# Antibody variants against arsenate reductase

The target was a bacterial arsenate reductase: MALTIWHNPRCSKSRATLALIEAAGIDPEVRRYLDDPPSPAELGATLEALGLQPWELARMGEPLAAELGLSDLRRDATARDEWIAILSANPRLIERPVVITGDGRAALGRPPENVAGLL

The starting antibody Fv, numbered sequentially along each chain, was: VH: EVQLVQSGAEVKKPGESLKISCKGSGYNFLFSFIGWVRQMPGKGLEWMGMITFYRSNKRYSPSFQGQVTISADKSITTAYLQWSSLKASDTAMYYCARIEYLPLAVVSDPWGQGTLVTVSS VL: DIVMTQTPLSSPVTLGQPASISCRSSQSVEDEDGGNYLSWLQQRPGQPPRLLIYKGDERASGVPDRFSGSGAGTDFTLKISRVEAEDVGVYYCMQEKQYPFTFGGGTKVEIK

Here is the predicted structure of the unmutated complex.
């Protein structure tokens, strides 16, 4: 089974999620998304697979979120592409880890156990 | 080449208004910030605040809150620093710098050439 | 506010000899995600500041390899392995982790 994890090795939930995947006998593709950020198109597809709106994947506790004024940005269809562009350009704002299967399912490993249904 | 070009030196009297500019080029500045830094004669650097061209969101250092106005015009990629009533103590070199939020760092680079503001009777 | 303390205030150096500048912050300038928000700036006489080092130890583009940064948390060092005449100026550390962003008081490097 093909699995990709958007991984930050300094993040404890990202490490725990990777360990869960490995304990299930899977050798995932590890994407260092902070160094290799998703494109807007890739993020759009990933959000659909997650069943999330982009503002639900945004790390709103990050100082940059406040400095860009994201609390005031509309959270509806008219702003969806704008949110996606922001997350793609500023990958530090993307909540992690994201796990994506080769057959188009995805889960956010917060808590890490959320990805168990993909394994 | 990414550049910040500041407006020219100013000689003013106390009580006068002033608006100096910092124009960016050579990059898409949409999600970048322009920060303003004061250097009083013979002194170190003091961070004044910053603004993004994205929705003109801004932040001031507490020491400068209410003392200056920071603004931006996205259409010409230009940030401004403005006083409504200058004081002699505003005499300083004023720099702008591009503040970039990298994935695991924040950097101020490049810097503008500086605008010398002299306020004297 | 994060207070940045530099030592020494002045560093007269013989050409070709090393220089070392210390910067200490009142609280960590790193985060738990591996972010590091410590930069070193050079200001040559009559010039604007110039980025030398970011993320604690990463050289900015075009910066010679005689400049190096090291340290973690609250304690950082800038080293110039062999000082050249063009290195004369004032060096500042800067934190960009927390508002307001703050600078060290500066270290003047000069040739003796």
């Amino acid at each position: 089974m093909a699995l990709t994890i958007w991984h930050n090795p300094r993040c404890s939930k990202s490490r725990a999620t990777l360990a869960l995947i490995e304990a299930a006998g899977i050798d995932p593709e590890v994407r260092r998304y902070l160094d290799d950020p998703p494109s807007p198109a890739e993020l759009g597809a990933t959000l659909e697979a997650l069943g999330l709106q982009p503002w639900e994947l945004a790390r709103m506790g990050e100082p940059l979120a406040a400095e860009l004024g994201l609390s005031d940005l509309r959270r509806d269809a008219t702003a969806r592409d704008e949110w996606i562009a922001i997350l793609s350009a500023n990958p530090r704002l993307i909540e992690r880890p994201v796990v994506i299967t080769g057959d188009g399912r995805a889960a956010l490993g917060r808590p890490p156990e959320n990805v168990a249904g993909l394994l | 080449e990414v550049q910040l070009v500041q407006s020219g030196a100013e000689v003013k009297k106390p009580g006068e208004s002033l608006k100096i500019s910092c124009k960016g080029s050579g990059y898409n500045f949409l999600f970048s910030f322009i920060g303003w830094v004061r250097q009083m004669p013979g002194k170190g650097l003091e961070w004044m605040g910053m603004i993004t061209f994205y929705r003109s969101n801004k932040r001031y250092s507490p020491s400068f809150q209410g003392q200056v106005t920071i603004s931006a015009d996205k259409s010409i990629t230009t940030a401004y620093l403005q006083w409504s009533s200058l004081k002699a103590s505003d005499t300083a070199m004023y720099y702008c710098a591009r503040i970039e939020y990298l994935p695991l760092a924040v950097v101020s680079d490049p810097w503008g050439q500086g605008t010398l503001v002299t306020v004297s009777s | 506010d994060i207070v940045m303390t530099q030592t020494p205030l002045s560093s007269p150096v013989t050409l070709g000899q090393p220089a070392s500048i210390s910067c200490r912050s009142s609280q960590s300038v790193e985060d738990e995600d591996g972010g590091n928000y410590l930069s070193w700036l050079q200001q040559r006489p009559g010039q604007p500041p110039r980025l030398l080092i970011y993320k604690g130890d990463e050289r900015a583009s075009g910066v010679p390899d005689r400049f190096s940064g090291s340290g973690a948390g609250t304690d950082f060092t800038l080293k110039i392995s062999r000082v050249e005449a063009e290195d004369v100026g004032v060096y500042y550390c800067m934190q960009e982790k927390q508002y307001p962003f703050t600078f060290g008081g500066g270290t003047k490097v000069e040739i003796k």

All structures and outcomes described here are predictions from a model, and none was checked by experiment.

## The light CDR1 and heavy CDR2 loops

Round 1 made the replacement E32D in light CDR1, and the design ranked about the same. Light Glu32 only grazed target Arg10, as did aspartate, which has the same charge on a shorter side chain. The starting design stayed in place.

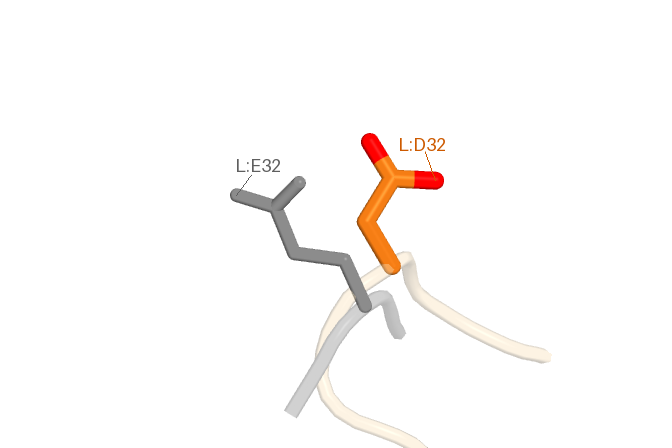
Light E32D, with the old side chain in gray and the new one in orange; target residues, blue in the close-ups, are too distant to be drawn here. Dashes in these pictures mark polar contacts in a single prediction; only those that persist from model to model count as bonds in the text.

In round 2, T52S in heavy CDR2 ranked better. Both threonine and serine made only marginal contact with target Glu67 and Leu68, but nearby heavy Arg55 now rested against target Gly69. Removing the threonine methyl group may have let the loop settle differently while retaining a hydroxyl. Heavy Ser52 was carried forward.

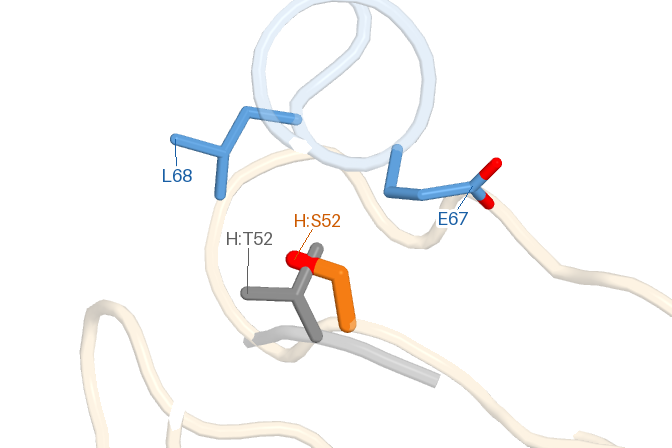
Heavy T52S beside target Glu67 and Leu68.

Round 3 combined heavy Y54N and N57L with light E32D, and ranked far worse than the best design so far. Heavy Tyr54 had lain against target Leu68, Glu82 and Ile86, with a hydrogen bond to Glu82, while heavy Asn57 had skimmed the target stretch from Ala66 to Gly69. The variant could not be placed reliably on the target, so its contacts were unknown. Losing the aromatic ring was a plausible cause, although the two heavy replacements were not separated. Nothing was kept.

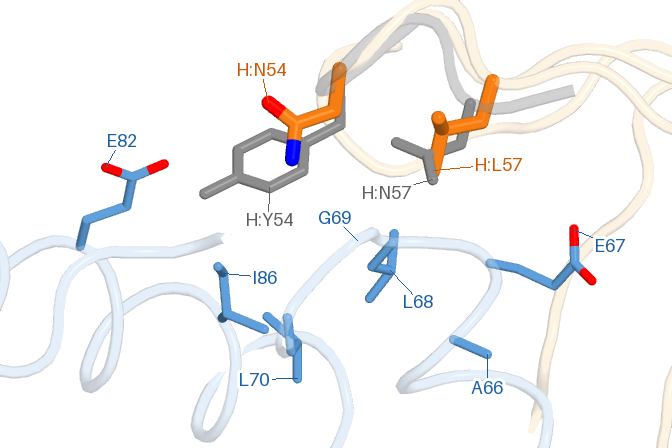
Heavy Y54N and N57L, with target Ala66 through Leu70, Glu82 and Ile86.

## The CDR3 loops and their neighbours

Round 4 joined heavy Y54F to P103S and A105S in heavy CDR3. This set ranked worse and was dropped. Heavy Phe54 still met target Leu68, Glu82 and Ile86, but had no hydroxyl to bond with Glu82. Heavy Ser103 kept proline's contact with target Leu34 and added a hydrogen bond to its backbone, while heavy Ser105 preserved a main-chain hydrogen bond to target Arg92. The cost could have come from the missing hydroxyl or from a more flexible loop without proline, but no single replacement could be blamed.

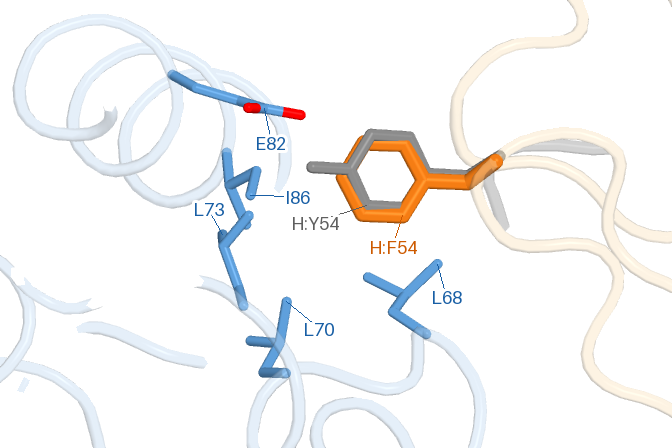
Heavy Y54F among target Leu68, Leu70, Leu73, Glu82 and Ile86.

With Y99V in light CDR3, round 5 ranked better. Light Tyr99 had pressed against target Glu67, which the smaller valine only just reached. Heavy Asn57 now lay against target Glu67 and Leu68 and hydrogen-bonded to the Glu67 backbone. Meanwhile, heavy Arg55 left target Gly69, and heavy Ala105 lost its backbone hydrogen bond to target Arg92. Less bulk beside target Glu67 may have allowed heavy Asn57 a closer fit. Light Val99 was retained.

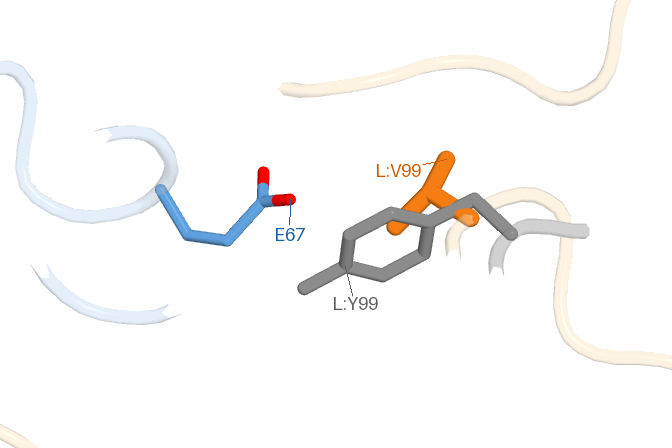
Light Y99V next to target Glu67.

Round 6 introduced V106Y in heavy CDR3, and the result ranked far worse. Heavy Val106 had made no consistent contact with the target. Tyrosine reached target Arg92, but heavy Phe33 lost its contact with target Leu64. The large ring probably disturbed the neighbouring hydrophobic fit, at a cost greater than the new contact repaid. Valine stayed.

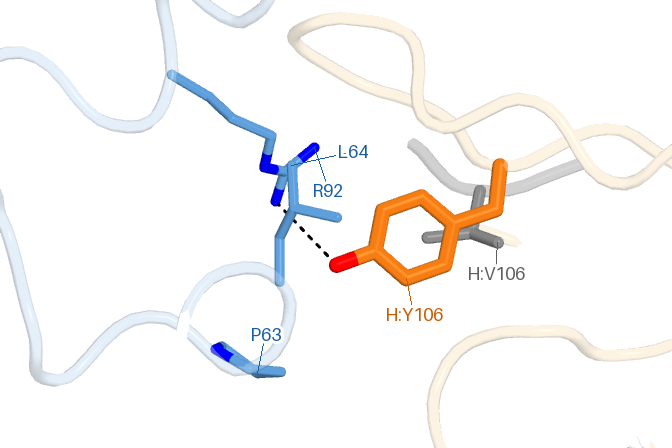
Heavy V106Y with target Pro63, Leu64 and Arg92.

Heavy S52D, heavy R59L and light Y37N came together in round 7, which ranked far worse. Heavy Asp52 put a charge against nonpolar target Leu68. Heavy Leu59 still touched target Glu67 but could not form arginine's salt bridge, and light Asn37 lost tyrosine's hydrogen bond to target Arg92.

The surroundings shifted too. Heavy Phe31 and Tyr54 both came away from target Leu68, and Tyr54 lost its hydrogen bond to target Glu82. Heavy Phe31 gained contact with target Ala85, and heavy Arg55 bonded to the backbone of target Leu68 and Gly69, apparently without making up the loss. Disruption around the aromatic residues was a likely contributor, though it could not be traced to one replacement. All three were discarded.

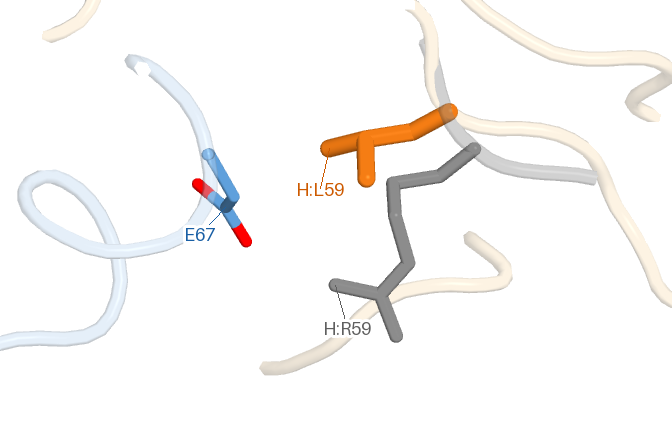
Heavy R59L beside target Glu67.

## Along heavy CDR3

Round 8 tried heavy L104M, which ranked level with the best design so far. Heavy Leu104 had rested on target Leu34, whereas the more flexible methionine brushed target Arg10, Leu34 and Arg92. This suggested that close packing at this position mattered little. Leucine remained.

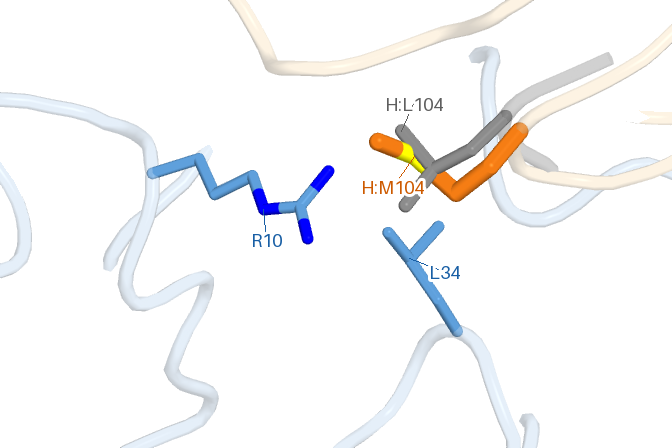
Heavy L104M with target Arg10 and Leu34.

In round 9, heavy L102E left the ranking essentially unchanged. Both residues hydrogen-bonded to target Arg92 through their own backbone. Such a bond needs no particular side chain, which probably explained why a charged residue could stand in for a hydrophobic one. The replacement was not adopted.

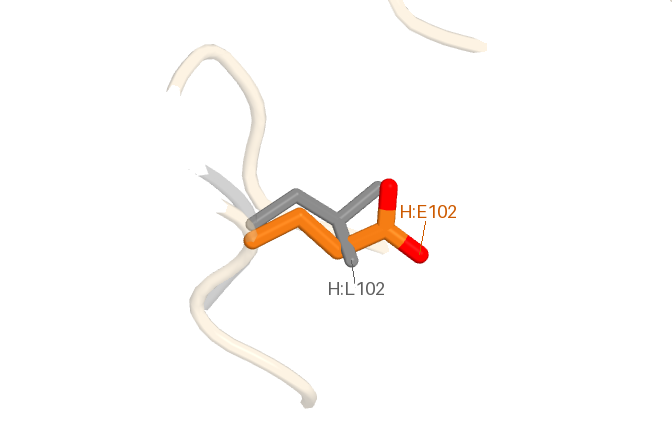
Heavy L102E, with no target residue near enough to be drawn.

Heavy Y101F, the replacement of round 10, ranked worse. Phenylalanine lay against target Leu64 and Arg92 just as tyrosine had. Heavy Ala105 regained its backbone bond to target Arg92, while heavy Asn57 stopped packing against target Glu67. These mixed changes did not clearly explain the preference for the hydroxyl. Heavy Tyr101 was kept.

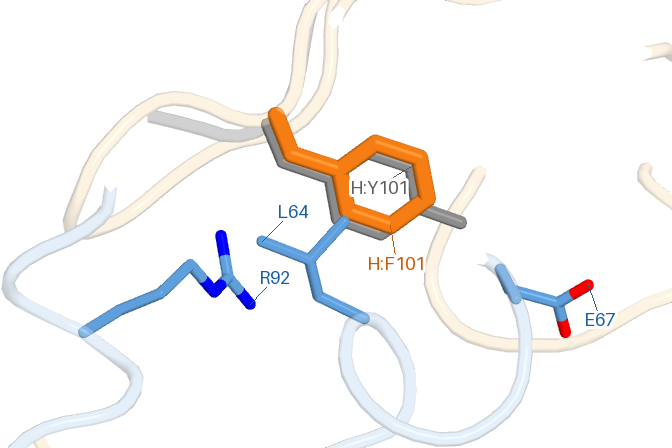
Heavy Y101F among target Leu64, Glu67 and Arg92.

## Both flanks of the interface

Round 11 made heavy Y54E, heavy P103E and light G34D, and the design ranked far worse. Previously, heavy Tyr54 had contacted target Leu68, Glu82 and Ile86, heavy Pro103 had met target Leu34, and light Gly34 had grazed target Arg10. No dependable arrangement of the new complex emerged. Acidic groups would be expected to suit those hydrophobic partners poorly, and heavy Glu54 might also have repelled target Glu82, but the individual effects were unresolved. The set was rejected.

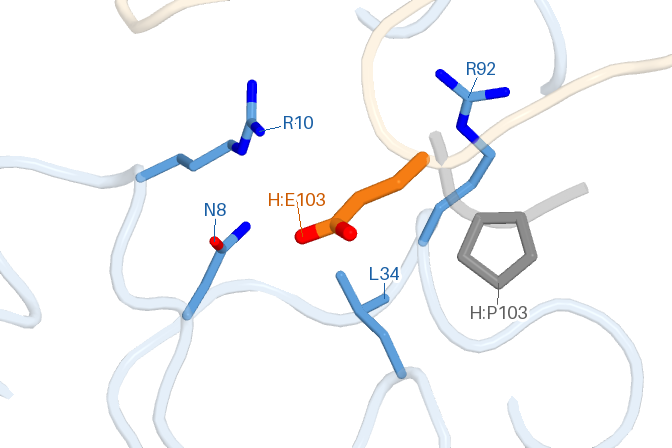
Heavy P103E with target Asn8, Arg10, Leu34 and Arg92.

Round 12 made heavy R59A, heavy L104I and light G35Y, and the design ranked better. Heavy Ala59 gave up the salt bridge to target Glu67 and scarcely reached that residue. Heavy Ile104 exchanged leucine's packing against target Leu34 for glancing contacts with Leu34 and Arg92. In light CDR1, Tyr35 lay against target Arg10, where glycine had had no stable partner.

Elsewhere, heavy Ala105 recovered its backbone bond to target Arg92. Light Glu32 took over from light Asp33 both a salt bridge to target Arg59 and a position close to the like-charged target Glu62. Aromatic rings often pair well with arginine, so light Tyr35 may have helped, but the gain belonged to the set. The result also suggested that the salt bridge lost in round 7 was dispensable. All three replacements were carried forward.

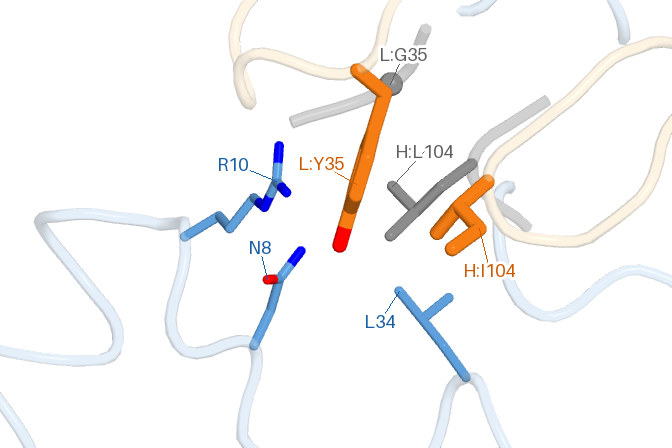
Heavy L104I and light G35Y with target Asn8, Arg10 and Leu34.

## The heavy CDR2 and CDR1 loops

In round 13, R55K in heavy CDR2 ranked about the same as the best design so far. Heavy Arg55 had loosely approached target Asp72, Leu73 and Glu82, and lysine formed a salt bridge with Glu82. Pairing charges costs them some of their hydration, which may have cancelled the benefit. Arginine stayed.

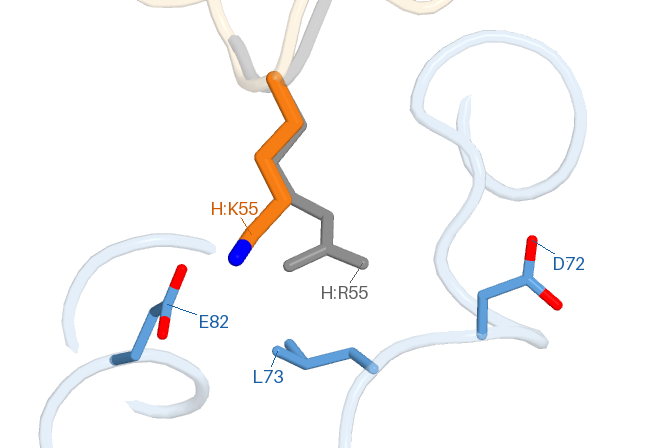
Heavy R55K near target Asp72, Leu73 and Glu82.

Round 14 brought F31L to heavy CDR1 and ranked far worse. Heavy Phe31 had covered target Leu68, Ile86, Ala89 and Asn90. Leucine lost Ile86 and only skimmed the others. Since both side chains are hydrophobic, the reach and broad face of the ring seemed to be what this patch required. Phenylalanine was retained.

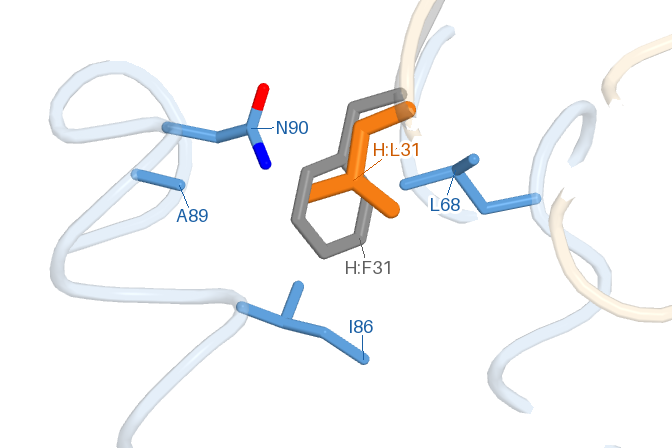
Heavy F31L with target Leu68, Ile86, Ala89 and Asn90.

## The whole interface

The best design overall came from round 12 and ranked far better than the start, with a confidently predicted interface. It carried heavy T52S, R59A and L104I, together with light G35Y and Y99V.

Its sequence was: VH: EVQLVQSGAEVKKPGESLKISCKGSGYNFLFSFIGWVRQMPGKGLEWMGMISFYRSNKAYSPSFQGQVTISADKSITTAYLQWSSLKASDTAMYYCARIEYLPIAVVSDPWGQGTLVTVSS VL: DIVMTQTPLSSPVTLGQPASISCRSSQSVEDEDGYNYLSWLQQRPGQPPRLLIYKGDERASGVPDRFSGSGAGTDFTLKISRVEAEDVGVYYCMQEKQVPFTFGGGTKVEIK

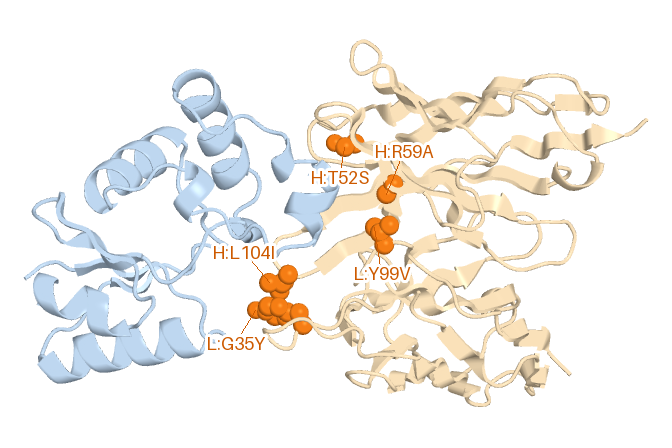
The whole final complex, with the target in pale blue, the binder in pale orange and the side chains that differ from the start as orange spheres.

The predictions favored aromatic side chains over the hydrophobic target surface of Leu64, Leu68 and Ile86, supplied by heavy Phe31, Phe33, Tyr54 and Tyr101. Single replacements supported phenylalanine at heavy 31 and tyrosine at heavy 101. Support for heavy Tyr54 and its hydrogen bond to target Glu82 came only from combined replacements, and heavy Phe33 was never varied.

Near target Glu67, the smaller heavy Ser52 and light Val99 were preferred, with heavy Asn57 bonding to the target backbone. In the best model, light Glu32 paired with target Arg59 and Arg96, light Asp33 with target Arg96, and light Tyr35 lay on target Arg10. Target Arg92 hydrogen-bonded to light Tyr37 and the heavy CDR3 backbone. Heavy 55, 102 and 104 tolerated the alternatives tried.

The predictions disfavored a bulky ring at heavy 106, loss of the aromatic contacts, and combinations that put acidic side chains beside the target's hydrophobic residues. An extra contact or salt bridge did not by itself make a design rank better; the favored designs preserved the aromatic fit and adjusted the residues around it.